# A nanobody against a bacterial cupin domain

The target is a bacterial cupin domain-containing protein, and the sequence used may be just one domain of it. The site spans a set of strands, their adjoining loops and a short helical stretch.

Target sequence: MTYTPHEGPPETELQQTETGKRAAGPGWFVVNAREAPWERLEGGGQATLLEPKQHRFEQLGVNVHVLSPGEPSTKYHGESAQEGFLVISGECTLLVEGAERTLRAWDFFHCPAWTHHAIVGAGDGPCAIVMIGHRPDEEIDYPADPAAASYGAAADPPTNSGREAYADWPESAEVAYQEGWLPQVNRG

Starting nanobody: QVQLVESGGGVVQAGGSLRLSCAASGSTGNIKEMAWYRQAPGNVRRLVAAISVKDGATNYEDSVRGRFTISRDNAENTVSLQMNSLKPEDTAIYYCNVEYYHPAFNIYVGSWGQGTQVTVSS

Predicted structure:
Amino acid sequence: MTYTPHEGPPETELQQTETGKRAAGPGWFVVNAREAPWERLEGGGQATLLEPKQHRFEQLGVNVHVLSPGEPSTKYHGESAQEGFLVISGECTLLVEGAERTLRAWDFFHCPAWTHHAIVGAGDGPCAIVMIGHRPDEEIDYPADPAAASYGAAADPPTNSGREAYADWPESAEVAYQEGWLPQVNRG
Amino acid sequence: QVQLVESGGGVVQAGGSLRLSCAASGSTGNIKEMAWYRQAPGNVRRLVAAISVKDGATNYEDSVRGRFTISRDNAENTVSLQMNSLKPEDTAIYYCNVEYYHPAFNIYVGSWGQGTQVTVSS
Repeated sequence: MTYTPHEGPPETELQQTETGKRAAGPGWFVVNAREAPWERLEGGGQATLLEPKQHRFEQLGVNVHVLSPGEPSTKYHGESAQEGFLVISGECTLLVEGAERTLRAWDFFHCPAWTHHAIVGAGDGPCAIVMIGHRPDEEIDYPADPAAASYGAAADPPTNSGREAYADWPESAEVAYQEGWLPQVNRG
Repeated sequence: QVQLVESGGGVVQAGGSLRLSCAASGSTGNIKEMAWYRQAPGNVRRLVAAISVKDGATNYEDSVRGRFTISRDNAENTVSLQMNSLKPEDTAIYYCNVEYYHPAFNIYVGSWGQGTQVTVSS
């Protein structure tokens, strides 16, 4: 019947920082992950900083994570939000509800709400993973898990608080992209 | 990252008052909760009071309820702890803490201040 147009947001500017290019506002933007800032969480690998400092993505969180062998991306947990994980390169171990699975490039893990999981880098080099989460994601459970504990990736004691769950991990630091984290894009 | 700077500690007589303040800087748009913890000599660090950024809901340790008031200044990303009717048992290092969403890792983590000493003499 009648078309109802919606106005789209404006493009936001990318600002060069010491560690990479970061969006300045809430509008749309394009940034190459190799040129974005990254955050290194010792014990948890490194991940892209795609969101502007003052404008969290409202509906989907999306980041690229890179894990060295043995590095967990998070503590073992489940949350109220659905997540999805797509492996881009390398290998990782998925710990999920008492099971263990090896994931490789182009494997996809569908993670419904309250599925308890942790992902740990494996193989002989970095594992790159796109991690996607629905928002809001305000409820979380950090149960005990012996397999995750062997990687330093389980809360002890169990908790619903990230503050408590990650108290034994050191502070994260913003870093620039390091060559070798992501697969080569140019073969020339 | 969120950086925290505490102020307002000191020495006070029992029955007196102190006001602690903590300013947050850095990626403050992702703060979920601001809190004060304390650690007495030989003890573990324990929650004193917390305030939710979203709705202002507060939570207090039983021993300070009615004597301490936590408050937050929205514009300044500052949390304060008004401590009245102080007792020698309140002597401790007081730490500011925030729980914030870390967008790189899609997790909630804490960040701690360096602490400020409160000493209550009898």

No binding was measured: every structure and outcome here comes from structure prediction. Numbering is sequential along each chain and follows no antibody scheme.

The starting nanobody engages mainly through CDR3. Its P103, A104 and F105 lie against the target's strands, while its E33, N97 and E99 gather around target R163. Each variant is made from, and compared with, the working design, meaning the best so far. All substitutions are in the binder.

## CDR3 and its base

The variant combining N97Y, Y101W and P103R is expected to be a much weaker binder. In the starting design, N97 hydrogen-bonds to target R163, Y101 to target R135, and P103 rests on target E51. All three replacements are larger and may crowd the loop, but the variant cannot be placed reliably on the target, so the cause stays open.

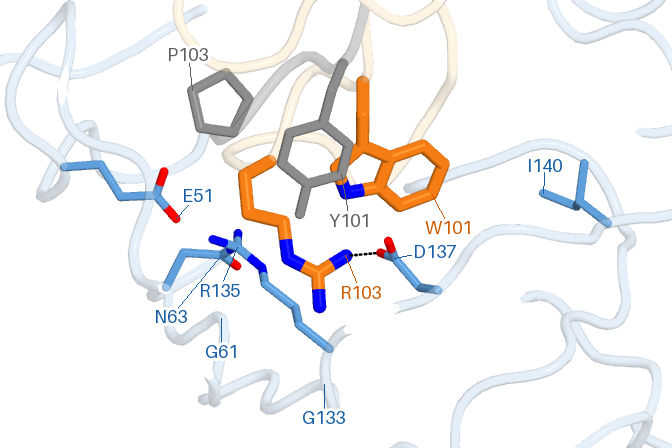
P103R and Y101W near target E51, N63, R135 and D137, with old side chains gray, new ones orange and target residues blue. The close-ups each come from a single predicted structure, whose polar contacts are dashed; only those that persist from model to model count as bonds in the text.

V98Y is expected to give a weaker binder. Valine and tyrosine both only graze target R163. Binder T28 gains a hydrogen bond to target Q54, but E99 loses its bonds to the backbone of target G162 and R163. The larger ring may unsettle its neighbor without offering a contact in return.

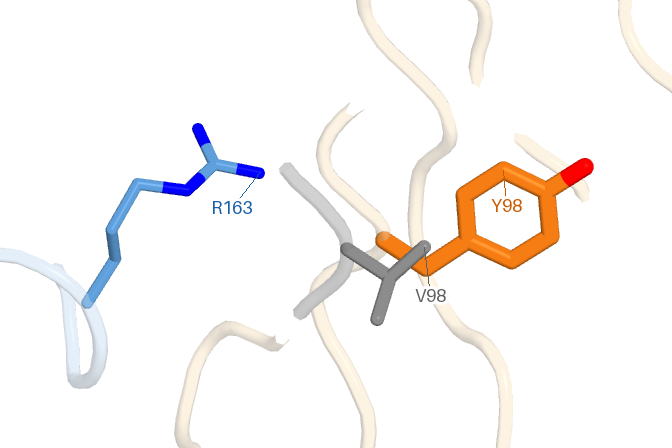
V98Y beside target R163.

With Y101W, I107V and Y108I, predicted binding is about the same. W101 keeps tyrosine's contact with target R56 but trades R135 for D137 and E138, and V107 covers target T74 and Y166 as isoleucine did. I108 gives up a hydrogen bond to target D137 and lies against E138 and I140 instead. Binder CDR1 gains hydrogen bonds while H102 loses its bond to target E39. The exchanges seem to balance, and the starting sequence remains the working design.

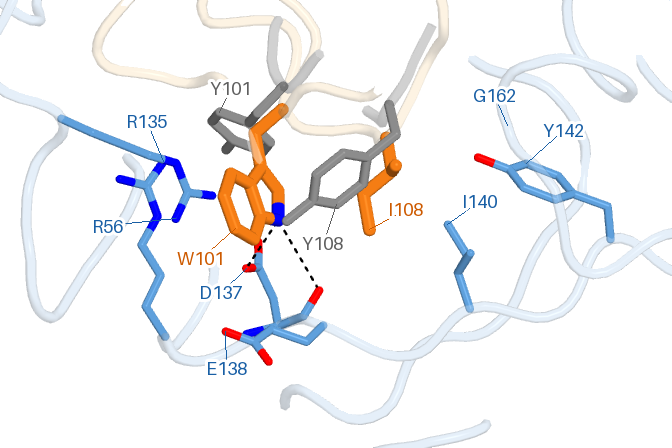
Y108I and Y101W among target R56, R135, D137, E138 and I140.

A weaker binder is expected from E33D, N97V and G110L, though the variant's position on the target is uncertain. All three original residues sit by target R163. Aspartate may be too short to keep E33's salt bridge, valine lacks N97's hydrogen-bonding side chain, and leucine adds bulk where glycine had none. Any of these could contribute.

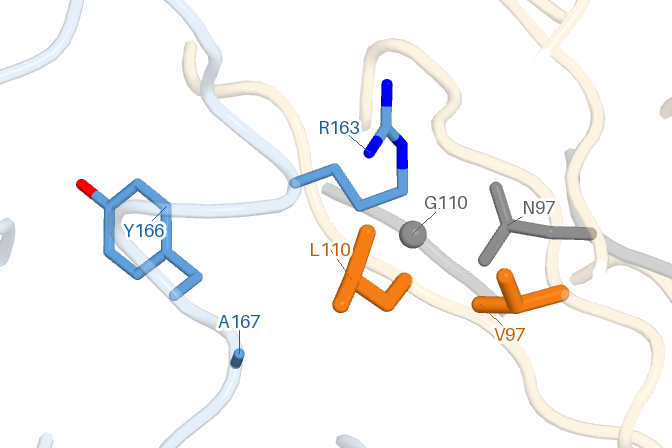
G110L and N97V near target R163 and Y166.

## The loop tip and its flanks

T28L, H102M and F105V together are expected to make a much weaker binder. T28 only brushes target Q54, but H102 hydrogen-bonds to target E39 and S172, and F105 nestles among target E39, L41, Q46, A47 and H65. Methionine is a poor hydrogen-bonding partner, and valine covers far less surface than phenylalanine. With no reliable model of the complex, these remain inferences.

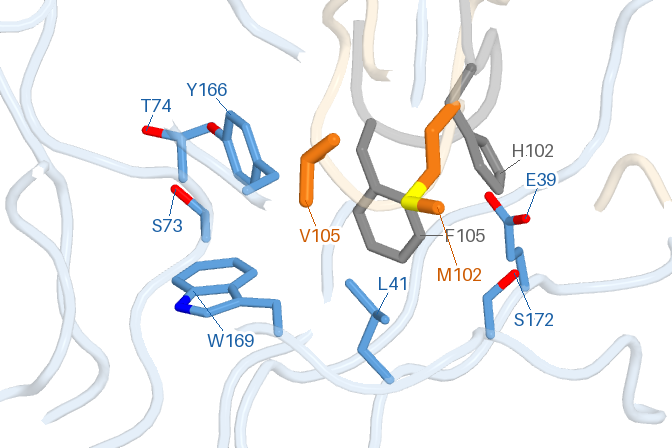
F105V and H102M near target E39, L41 and S172.

F105Q alone is expected to yield a weaker binder. The bound arrangement is again uncertain, but this time a single substitution is responsible. A flexible, polar amide is probably a poor stand-in for the flat ring lying against target L41 and A47.

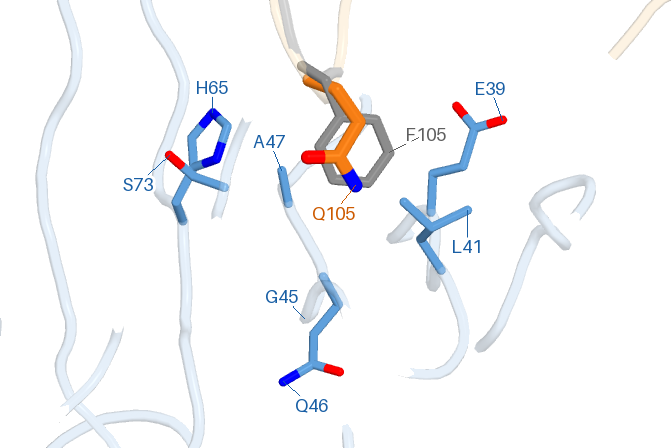
F105Q among target E39, L41, Q46, A47 and H65.

The variant with G29F, N106Q and S111H is expected to be a stronger binder. F29 lays a ring against target Q54 and R56, at a loop that glycine scarcely reached. The longer Q106 exchanges a hydrogen bond to target N63 for one to the V62 backbone, and rests on G61. H111 hydrogen-bonds to target E171, where serine had no stable partner. Binder P103 also picks up target L49, although Y101 and I107 lose some packing. A broader footprint may explain the gain, but no one substitution can take the credit. All three enter the working design.

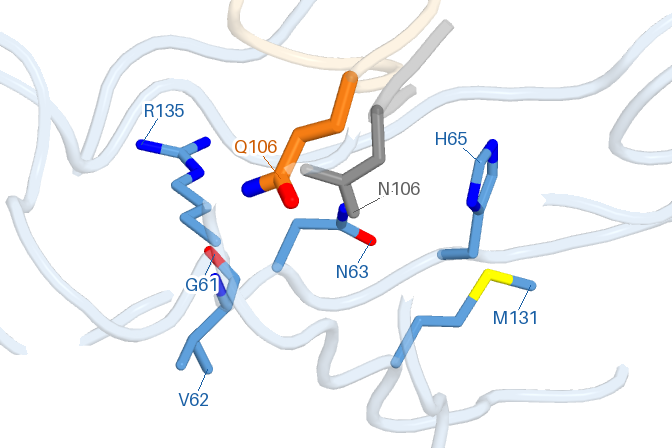
N106Q beside target G61, V62 and N63.

## Around target R163 and the neighboring CDR3 contacts

G110S is expected to produce a much weaker binder. Serine skims target R163, as glycine did, and brushes E171. The losses are elsewhere: binder P103, A104 and V109 stop packing against target L49, E39 and Y166, respectively, though I107 regains T74. Glycine may allow a backbone shape or close fit that the whole loop relies on.

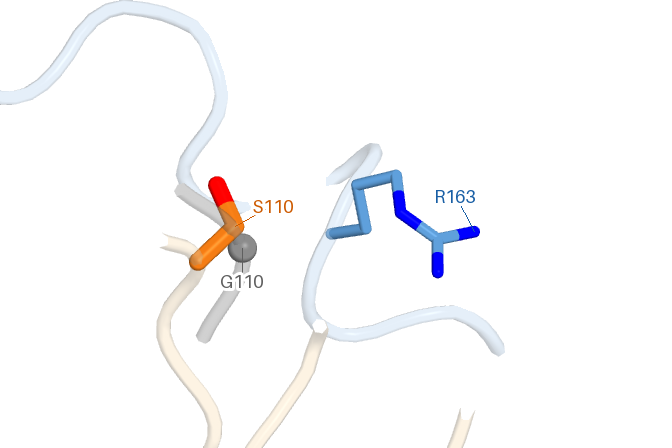
G110S beside target R163.

Combining Y100Q, P103D and A104S is also expected to give a much weaker binder. Position 100 has no lasting target contact with either residue. D103 forms salt bridges with target R56 and R135, but leaves L49 and sits near the like-charged E51. S104 hydrogen-bonds to target E39 while giving up alanine's packing on E39, A47 and L49. The new polar contacts may not repay the repulsion and the lost nonpolar cover.

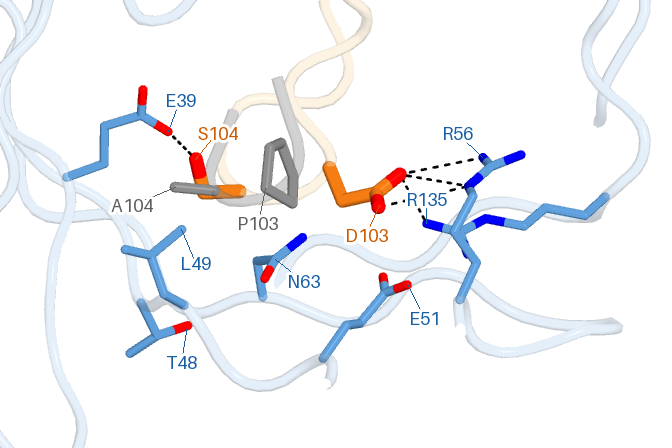
A104S and P103D among target E39, L49, E51, R56 and R135.

For N30K, V109S and H111R, the expectation is a much weaker binder. R111 turns histidine's hydrogen bond with target E171 into a salt bridge. However, K30 puts a positive charge near target R56, which asparagine merely grazed, and S109 meets target Y166 with a smaller, more polar side chain. Either could outweigh the new pairing, but the effects cannot be separated.

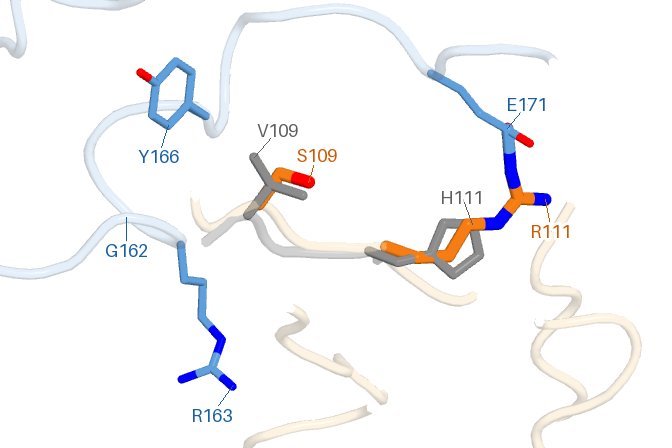
V109S and H111R near target R163, Y166 and E171.

A35E on its own is expected to make a much weaker binder. Alanine hardly reaches target R163, whereas glutamate forms a salt bridge with it. Meanwhile binder N97 stops packing on that arginine and P103 comes off target L49. Binder E33 and E99 already surround R163, so another acid may crowd the group and repel its neighbors. An added salt bridge need not improve an interface.

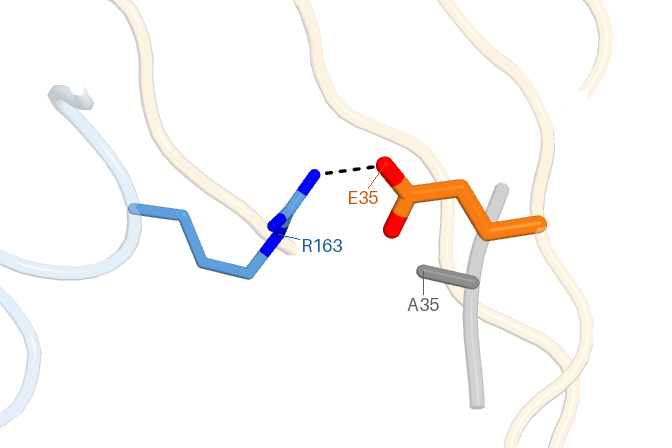
A35E beside target R163.

## The loop against target E39, L49 and E51

With H102D, a much weaker binder is expected. Histidine rests on target E39 and hydrogen-bonds to S172, while aspartate keeps no consistent contact. The nanobody shifts, breaking binder P103's packing on target L49 and the backbone bond from A104 to target N63. Repulsion between the aspartate and target E39 is a likely cause.

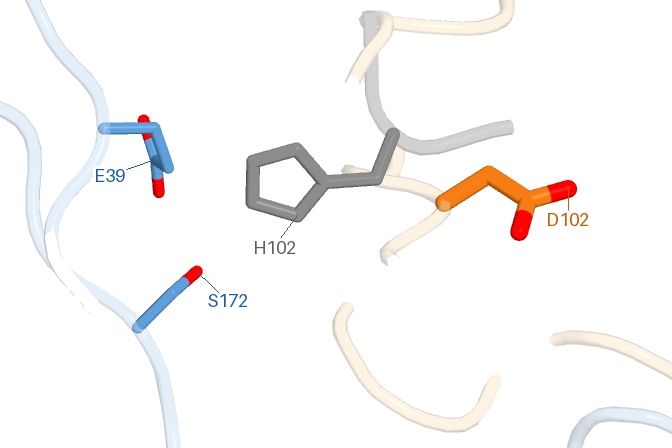
H102D near target E39 and S172.

E33W, P103Y and A104K are together expected to give a much weaker binder. Tryptophan removes the charge that pairs with target R163, tyrosine enlarges the residue on target L49, and lysine brings a long, charged chain to alanine's close fit against target A47 and L49. The complex is too uncertain to show which matters most.

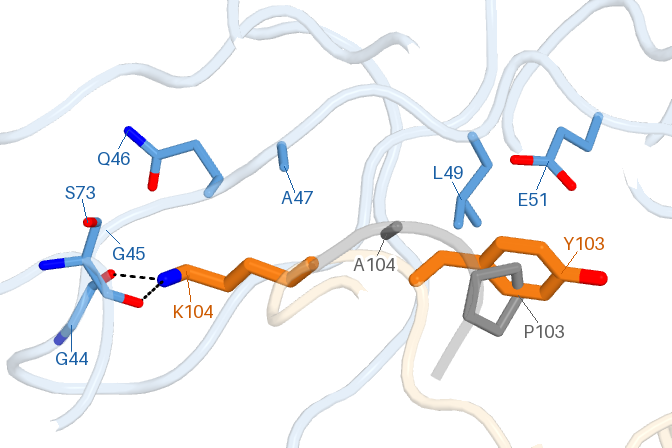
A104K and P103Y near target A47, L49 and E51.

The P103L variant is expected to be a stronger binder. Proline packs on target L49, whereas leucine reaches target E51 and R56. Binder Y101 recovers its packing on target R135, F105 meets S172 and Q106 hydrogen-bonds to E51, though A104 loses A47. Leucine plausibly covers the nonpolar stems of the charged side chains without adding a charge, and losing proline may also let the backbone adjust. The working design takes on L103.

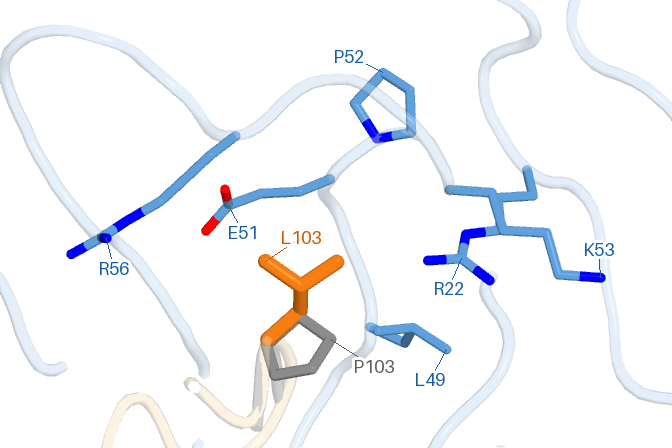
P103L among target L49, E51 and R56.

V53T, H102N and I107V leave expected binding essentially unchanged. Binder position 53, in CDR2, stays clear of the target with either residue. N102 hydrogen-bonds to target E39 and S172, which suits a neutral amide able to both donate and accept. V107 keeps isoleucine's contact with target Y166 and adds T74, while binder Y101 switches from target R135 to D137. These substitutions are not carried forward.

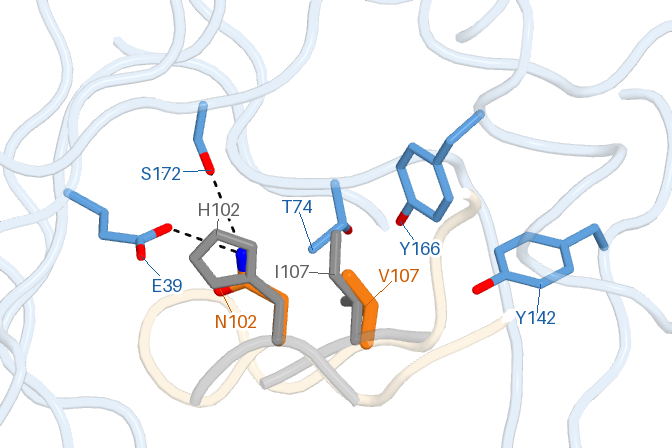
H102N and I107V near target E39, T74, Y166 and S172.

The combination of N30L, H102N and I107V is expected to be a stronger binder. N102 again bonds to target E39 and S172, and V107 stays on target Y166. L30, like asparagine, only grazes target R56, but nearby binder G26 and S27 gain hydrogen bonds to target Q54 and the K53 backbone. Binder Y101 loses target R135, and L103 loses R56. The difference from the previous variant lies at positions 30 and 53, so leucine may help seat CDR1, although its own contacts do not explain the gain. All three substitutions are kept.

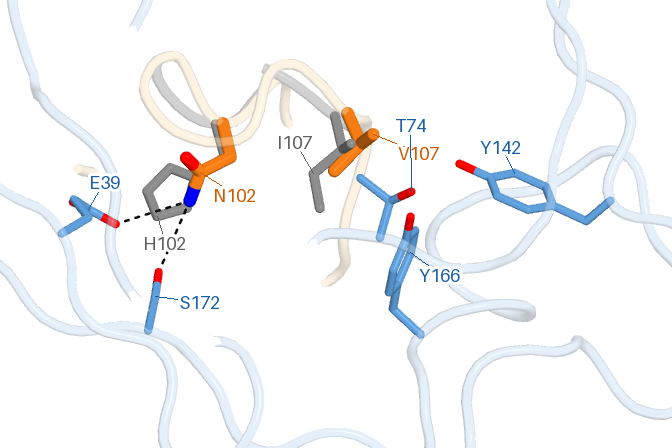
H102N and I107V with target E39, Y166 and S172.

## The interface as a whole

The best design carries G29F, N30L, H102N, P103L, N106Q, I107V and S111H. It is expected to be a much stronger binder than the starting nanobody, and its interface is modelled with confidence.

Final nanobody: QVQLVESGGGVVQAGGSLRLSCAASGSTFLIKEMAWYRQAPGNVRRLVAAISVKDGATNYEDSVRGRFTISRDNAENTVSLQMNSLKPEDTAIYYCNVEYYNLAFQVYVGHWGQGTQVTVSS

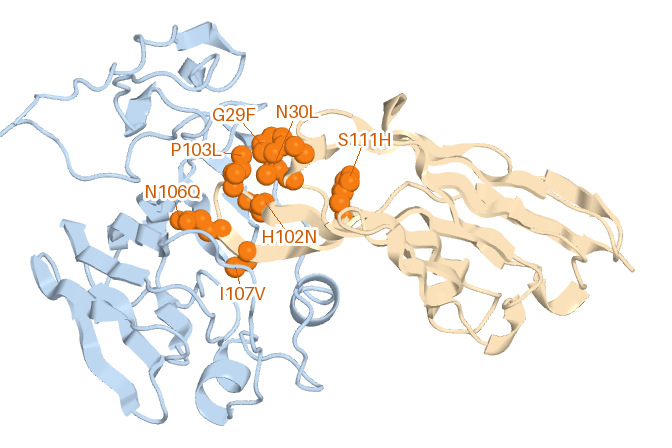
The whole final complex, with the target pale blue, the binder pale orange and side chains that differ from the start as orange spheres.

The predictions favor a largely nonpolar CDR3 tip: leucine at 103 against target L49 and E51, a small alanine at 104, and phenylalanine at 105 against target L41 and A47. Of these, 103 and 105 have the support of single substitutions. Position 102 suits histidine or asparagine, which can hydrogen-bond to target E39 and S172.

Around target R163, the predictions favor keeping binder E33, N97 and E99, with A35, V98 and G110 left as they are. Nonpolar residues at binder 107 and 109 cover target Y166, and Y101 lies against target R56 and D137. Binder F29 on the target's Q54 to R56 loop, Q106 by target G61 and H111 by target E171 are favored as a group.

The predictions argue against an acid at 102, an extra acid at 35, serine at 110 and giving up the ring at 105. Charges at 30, 103 and 104 also look unfavorable, though they were tried only in combinations. On this site, computed binding rewards close packing and neutral hydrogen bonds more than additional salt bridges.